# Fitting a minibinder to an archaeal ASCH domain

The binding site on this archaeal ASCH domain-containing protein poses a mixed chemical problem. Acidic and basic side chains lie close together near a loop tyrosine, while another part of the site is rich in aromatic and aliphatic groups. A binder has to cover nonpolar surface without leaving buried polar groups unpaired.

Target sequence: MLMLLFNRCLVEPILTGRKVETRRVWKRCLVKPNRVYTASTDYSRDGIFARLYIKYVKRQRLGEMSDEDAMLEGFSSLEEFKNVWVGCYGIDSWDPMLEVYVIGFKVVDATTATITHPECCCRAESPHSLMSPLPSQA

Starting binder, 69 residues forming two helices and a short tail: GKSAFEQKIELQEIMEPYMKELHRLFNEINDKIRELGKKLGISKEETEAYVAKRREKQHKIHALFFNYQ

A model of the two together, with the target as the first chain:
């Protein structure tokens, strides 16, 4: 069964209702409106934190996003959302012409996930990515 | 050529079934660790602390391939 994955930093915004949309880069839509999907921070059973009811699915180009769209994602501004997006997908991932699926949802069940973790950072590069550029050597 | 972003998306698609299976096995191992803890008279708190350490290692591997907002 398909799980909707989220970085750990997004659990609290989702559970409090501050985050009610997510944007996904898929070749085709993997969810349907009016269905419930498990939300998790990874594929483990212990990562599951909620079940989400999908209210709507639409298409959007990233360049069409507003600050209001970013607030629906749980951020304070479009600039903050861009920074998180680049942290998730890499420095070259912000393309104004990129079409994404916008998934609007609400929480229908919260599970007792014991995930309170200081290492959750929506802006961090994954450990697998290349190291940050080295300082200039003159 | 494919961008680094496109390569990352493709890598996620390739790795998904393997990561799902790895987590499935990890859940089974953790269940057996909990069973063993009960048999040995180890407190639930100590057992869950050990399981949490194992889970964090697995999550770091997951986070190499999967990051979502």

All structures and binding effects described here are computed, and none has been measured. Each trial changes binder residues in the working design, meaning the best design so far, and is compared with it.

## 1. Asn67→Thr + Tyr68→Asn

In the binder's tail, Asn67 rests on target Cys88. Tyr68 lies against target Leu5 and Arg24, and its backbone hydrogen-bonds to target Asn7. Predicted binding is about the same, so the working design stands. Thr67 adds a hydrogen bond to the Cys88 backbone, and Asn68 keeps the tyrosine's contacts, suggesting that they do not require a ring.

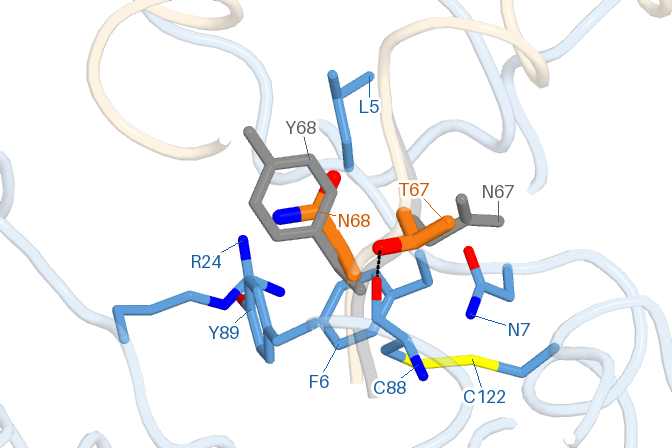
Asn67→Thr + Tyr68→Asn, with old side chains in gray, new ones in orange, and target residues including Leu5, Asn7, Arg24 and Cys88 in blue. In every panel, a dashed line is a polar contact in that particular model; the text follows the consensus of the predictions, so the two can differ.

## 2. Leu64→Met

Leu64, on helix 2, only grazes target His128. Predicted affinity holds level, and the change is not kept. Methionine finds no lasting partner, so this position probably lies outside the main interface.

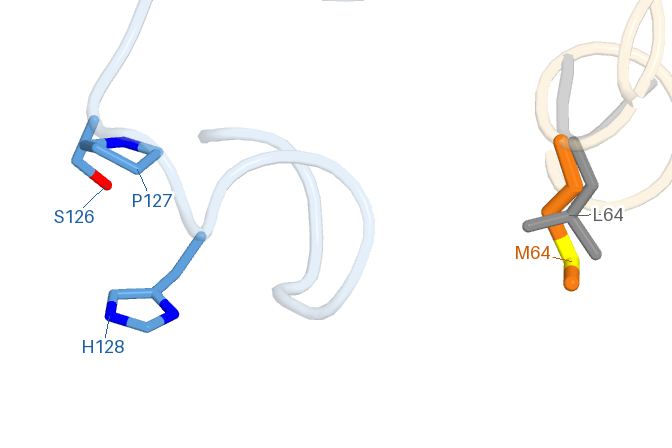
Leu64→Met near target Ser126, Pro127 and His128.

## 3. Asp31→Glu + Glu56→Trp

Asp31, on helix 1, forms a salt bridge with target Arg45. Glu56, on helix 2, pairs with target Arg8 and hydrogen-bonds to His117, close to the like-charged Glu119. The combination is disfavored by the calculation. The binder cannot be placed reliably, so its new contacts are unknown. Replacing an arginine's acidic partner with a bulky neutral ring is a plausible cost, but either change could be responsible.

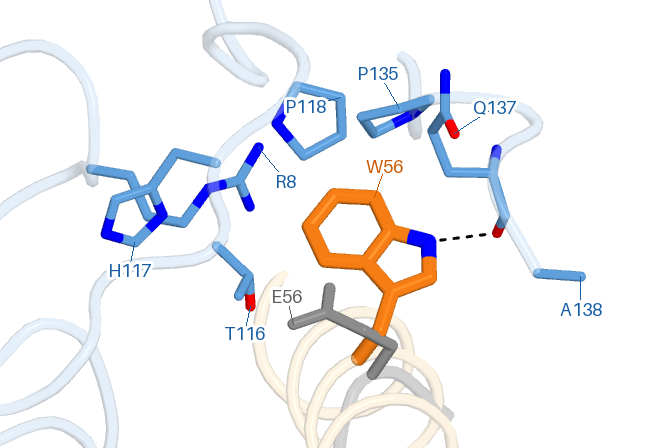
Glu56→Trp with target residues including Arg8 and His117.

## 4. Lys20→Glu + Tyr68→Gln

Lys20, on helix 1, leans on target Tyr43, while Tyr68 meets target Leu5, Asn7 and Arg24. Computed binding goes down. Gln68 keeps those contacts and adds a hydrogen bond to Arg24, but Glu20 only brushes target Met1 and Tyr43. Binder Gln69 also leaves target Phe81 and Trp85. Poorer packing at either site may explain the drop.

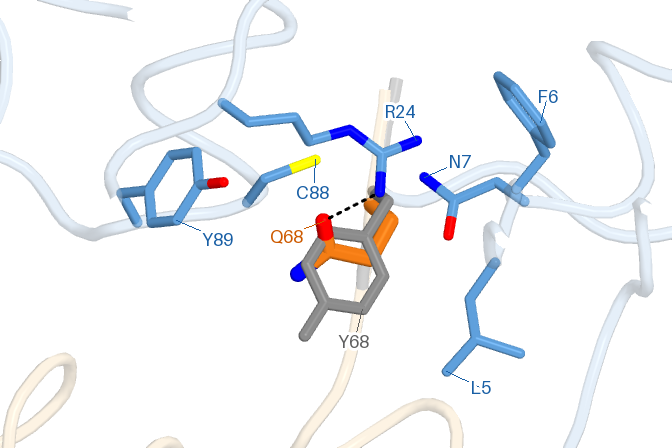
Tyr68→Gln beside target Leu5, Asn7 and Arg24.

## 5. Met19→Asn

Met19, on helix 1, also sits against target Tyr43. The calculation has no clear preference, and methionine stays. Asn19 touches the tyrosine and hydrogen-bonds to it, but binder Glu16 loses its own hydrogen bond there and binder Lys20 loses its packing. Gains and losses appear to cancel.

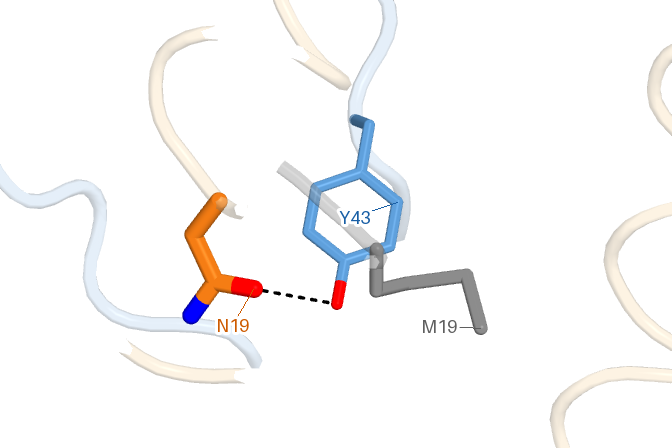
Met19→Asn beside target Tyr43, with the old binder laid onto the new pose.

## 6. Lys20→Glu + Asp31→Gly

Lys20 contacts target Tyr43, and Asp31 pairs with target Arg45. By the model, this variant is less likely to bind. Neither new residue stays in touch with the target, and binder Asn27 no longer packs against Arg45. Both trials with Glu20 fare worse, which casts suspicion on it, though here the lost salt bridge or glycine's tendency to loosen helices could also matter.

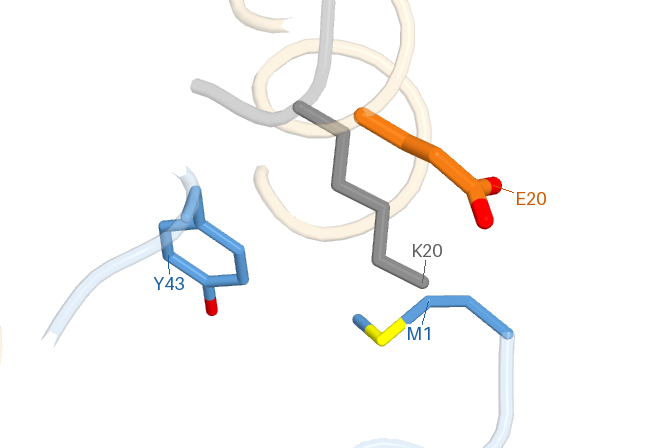
Lys20→Glu near target Met1 and Tyr43.

## 7. Glu56→Lys + Tyr68→Trp

Glu56 engages target Arg8 and His117, and Tyr68 lies along target Leu5, Asn7 and Arg24. Predicted binding is weaker. The binder shifts, leaving Lys56 without a regular partner and Trp68 just skimming target Cys122. Lysine may be repelled by Arg8, and tryptophan may be too large for the tail's site, but the trial cannot separate these effects.

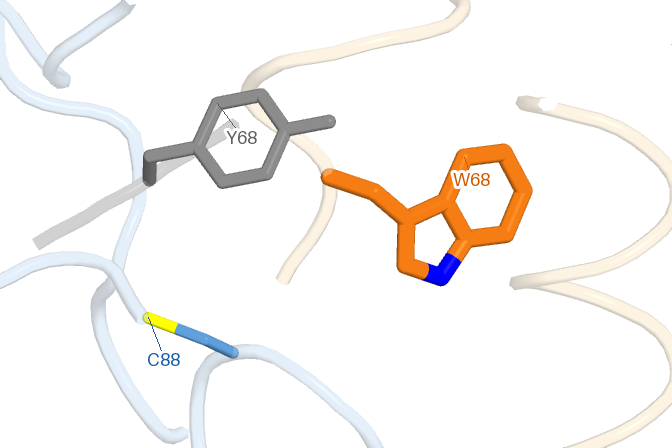
Tyr68→Trp and target Cys88, with the old binder laid onto the new pose.

## 8. His59→Asp + Asn67→His

His59, on helix 2, hydrogen-bonds to target Arg8 and Asp42 and touches Thr41. Asn67 rests on target Cys88. Predicted affinity falls. His67 reaches target Cys122 as well as Cys88. Asp59 gains a salt bridge to Arg8 but sits near the negative Asp42, and binder Glu56 loses its own bridge to Arg8. Histidine, able to donate and accept hydrogen bonds, probably fits better between opposite charges.

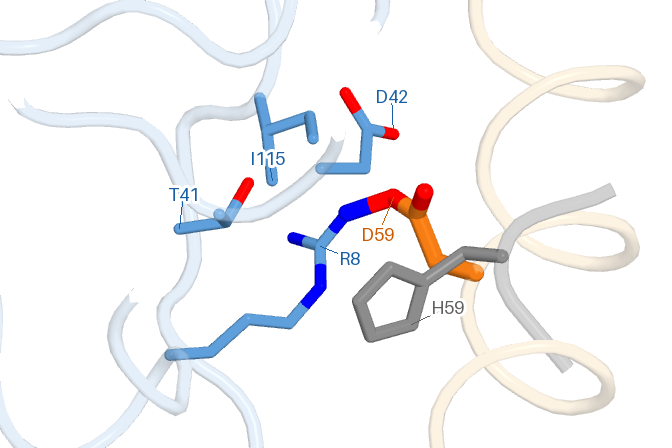
His59→Asp among target Arg8, Thr41 and Asp42.

## 9. Lys60→Asn

Lys60, on helix 2, has no consistent partner on the target. Computed binding is essentially unchanged, and lysine is retained. Asparagine finds no partner either, which likely explains the indifference.

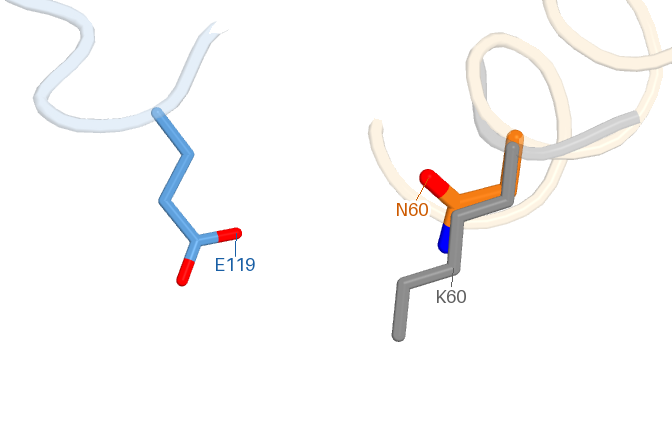
Lys60→Asn near target Glu119.

## 10. Tyr68→Met

The side chain of Tyr68 covers target Leu5 and Arg24, and its backbone pairs with target Asn7. The variant is about as likely to bind, by the model, and is set aside. Met68 preserves all these contacts, suggesting that a flexible nonpolar chain can stand in for the ring. Binder Gln69 loses target Phe81 and Trp85, as in trial 4, so that loss alone seems tolerable.

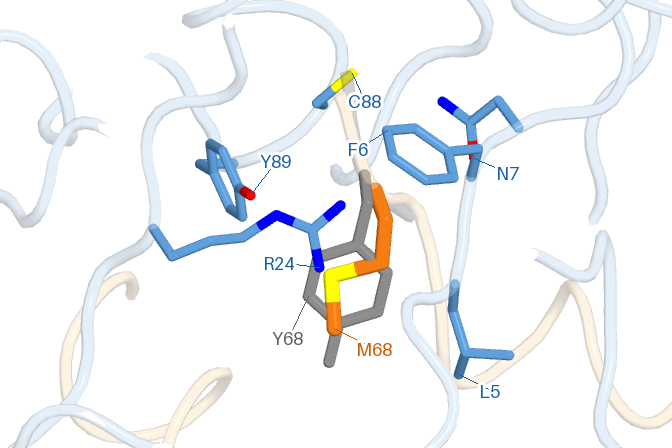
Tyr68→Met beside target Leu5, Asn7 and Arg24.

## 11. Arg55→Ile

From helix 2, Arg55 forms a salt bridge with target Asp42, hydrogen-bonds to Ser44 and touches Asp46 and Ile115. It also lies near the target's positive Arg8. Predicted affinity hardly moves, and arginine stays. Ile55 keeps only the packing against Asp46. Relief from repulsion by Arg8 may offset the lost polar bonds.

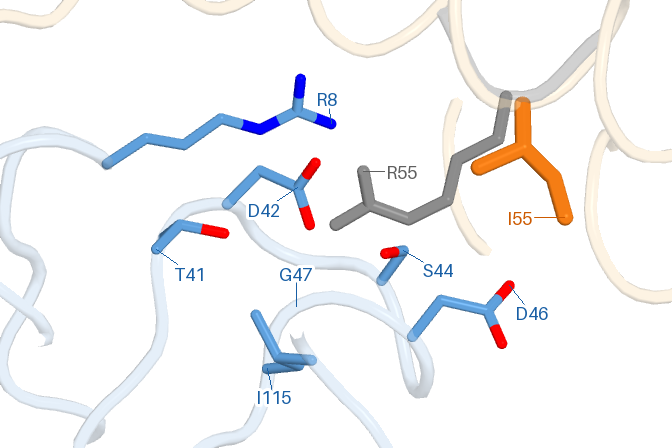
Arg55→Ile among target Arg8, Asp42, Ser44 and Asp46.

## 12. Glu16→Asp + Arg34→Gln

On helix 1, Glu16 hydrogen-bonds to target Tyr43, and Arg34 pairs with target Asp46 while close to Arg45. Predicted binding remains similar, so neither change is adopted. Asp16 still bonds to the tyrosine, whereas Gln34 disengages. Here too, an attraction and a repulsion disappear together and may balance out.

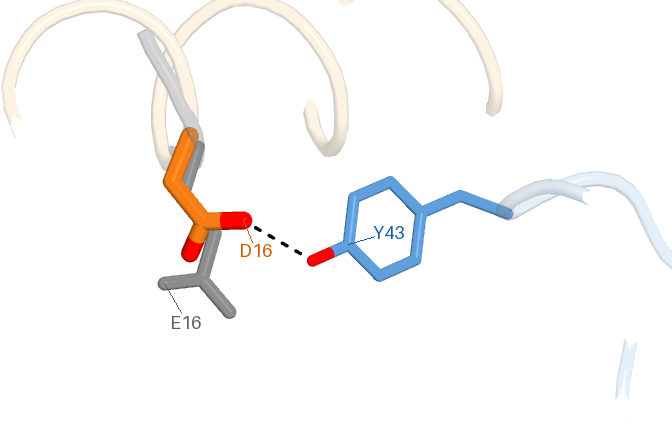
Glu16→Asp beside target Tyr43.

## 13. Leu64→Lys + Gln69→Gly

Leu64 grazes target His128. Gln69, the binder's terminal residue, lies against target Phe81 and Trp85 and hydrogen-bonds with Thr22, Arg23 and Arg24. The calculation disfavors the pair. The binder shifts, with Lys64 only brushing target Pro133. Gly69 makes backbone bonds to target Lys19, Thr22 and Ala138 but has no side chain to cover the rings, and binder His59 loses its hydrogen bond to target Asp42. A more flexible tail may contribute to the disturbance.

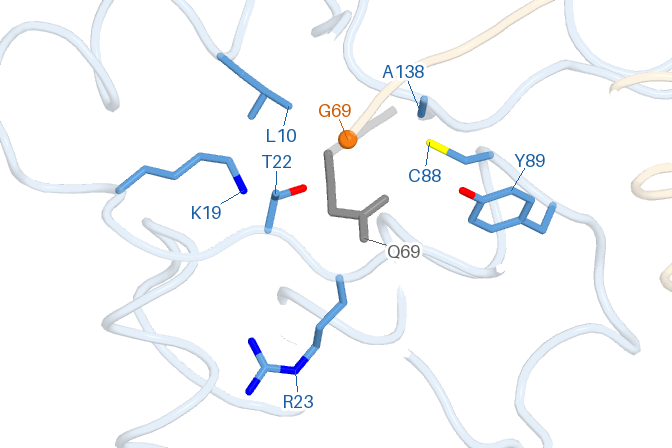
Gln69→Gly with target residues including Lys19, Thr22 and Ala138.

## 14. His23→Phe

His23, on helix 1, sits against target Tyr43 and Ser44. Predicted affinity rises, and this variant becomes the working design. Phe23 keeps both contacts and extends to target Asp42, while binder Arg55 gains packing against Ser44. The larger, less polar ring probably covers this loop more fully and sheds water more easily than histidine.

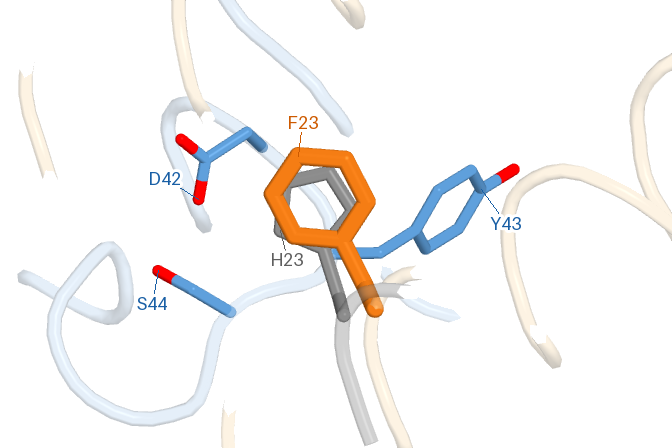
His23→Phe against target Asp42, Tyr43 and Ser44.

## 15. Glu10→Asp

Glu10, early in helix 1, makes no sustained contact with the target. Computed binding goes down sharply. Asp10 makes none either, yet binder Phe5 loses its hold on target Val25, Tyr89 and Ser93. Direct contacts at position 10 do not explain this. Aspartate forms helices less readily than glutamate and may unsettle the segment that presents Phe5.

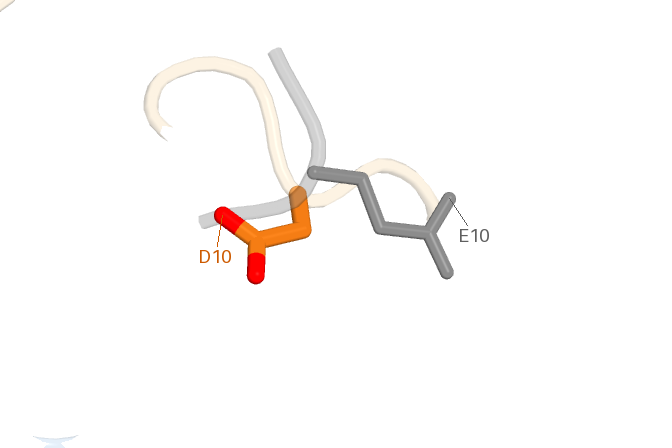
Glu10→Asp, with no target residue close enough to be drawn.

## 16. Ala4→Gly + Phe5→Lys

At the start of helix 1, Ala4 lightly touches target Asp92, and Phe5 nestles among target Val25, Tyr89, Ser93 and Leu98. Predicted binding is far weaker. Gly4 makes only glancing contacts. Lys5 reaches target Trp85 and hydrogen-bonds to Tyr89, but loses Leu98. Putting a charge into this largely nonpolar patch is probably costly, and glycine may also fray the helix.

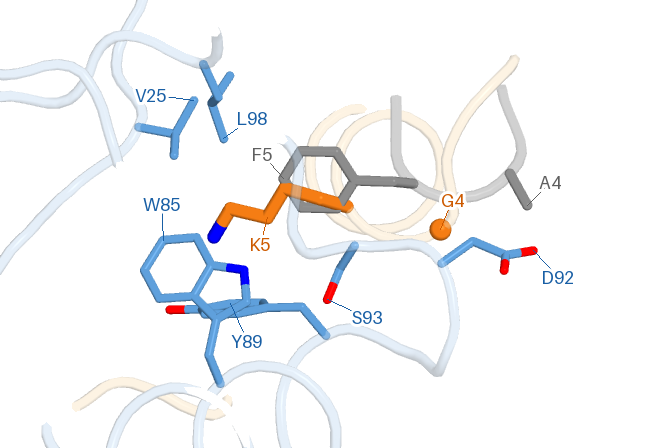
Ala4→Gly + Phe5→Lys near target Val25, Tyr89, Asp92 and Leu98.

## 17. Asn67→Lys

In the working design, the tail's Asn67 touches target Cys88 and Cys122. The change is neither favored nor disfavored by the calculation, and asparagine stays. Lys67 touches the same cysteines, suggesting that this position accepts varied polar side chains.

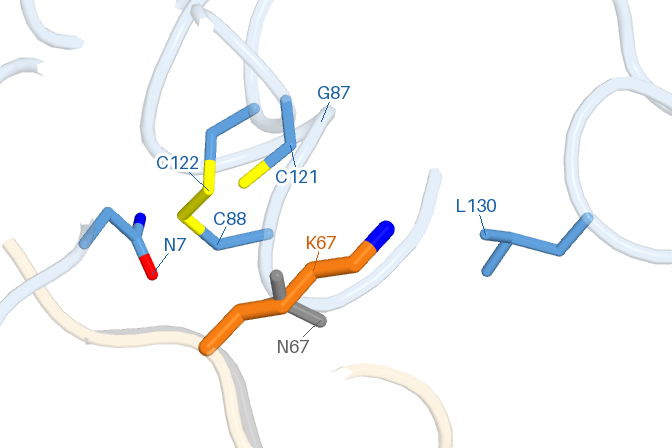
Asn67→Lys near target Asn7, Cys88 and Cys122.

## 18. Asn27→Asp + Gln69→Ile

Asn27, on helix 1, rests on target Arg45 and hydrogen-bonds to its backbone. Gln69 now contacts target Phe81, Val84, Trp85 and Cys88, with backbone bonds to Thr22 and Arg24. Predicted binding is stronger, and both changes join the working design.

Asp27 keeps the old contacts and adds target Ser44. Ile69 extends its packing to target Leu10 and Phe75, and its backbone bonds to Lys19 instead, although binder Ile9 loses target Val25 and Tyr89. Isoleucine plausibly suits the nonpolar pocket better than an amide does, and an acid may be welcome near Arg45. Neither change is tested alone, so the credit cannot be divided.

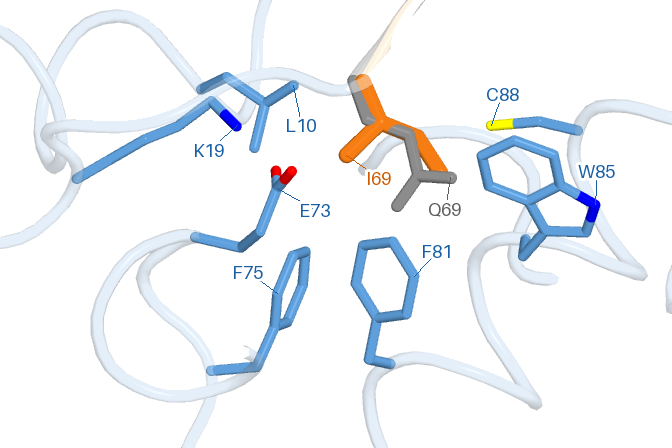
Gln69→Ile among target Leu10, Lys19, Phe75, Phe81 and Trp85.

## The resulting design

The best design carries His23→Phe + Asn27→Asp + Gln69→Ile. Its predicted binding is far stronger than that of the starting binder, and its interface is modelled with confidence.

Final sequence: GKSAFEQKIELQEIMEPYMKELFRLFDEINDKIRELGKKLGISKEETEAYVAKRREKQHKIHALFFNYI

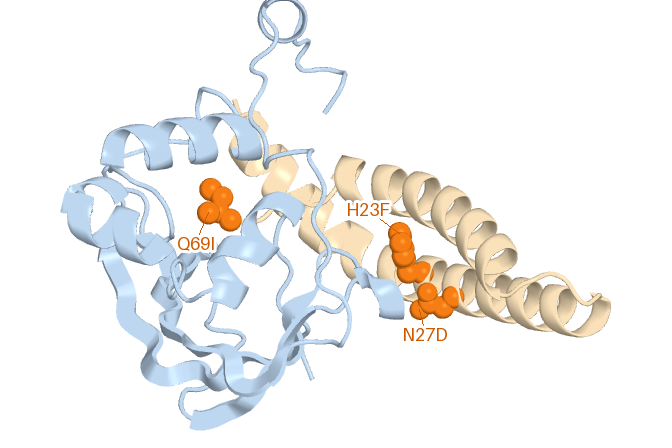
The whole final complex, with the target in pale blue, the binder in pale orange and side chains that differ from the start as orange spheres.

## What this target wants from a binder

The predictions favor nonpolar side chains at three binder positions. Phenylalanine at 23 covers the target loop from Asp42 to Ser44, phenylalanine at 5 meets the target patch around Val25 and Tyr89, and isoleucine at 69 occupies the target pocket lined by Leu10, Phe75, Phe81 and Trp85. Only the first of these preferences is isolated by a single change.

Around them, the favored designs match the target's polar groups, with aspartates at 27 and 31 near target Arg45, glutamate at 56 for target Arg8, and histidine at 59 between target Arg8 and Asp42. Position 68 pairs its backbone with target Asn7 and accepts tyrosine or methionine. Positions 19, 55, 60, 64 and 67 also allow some variety, and an extra hydrogen bond does not by itself raise predicted affinity.

The calculation disfavors variants with an acid at 20 or 59, lysine at 5, lysine or tryptophan at 56, tryptophan at 68, or glycine at 4, 31 or 69, though each is seen only alongside another change. It strongly disfavors aspartate at 10 on its own, so the predictions also favor keeping glutamate there, probably to support the helix that carries binder Phe5.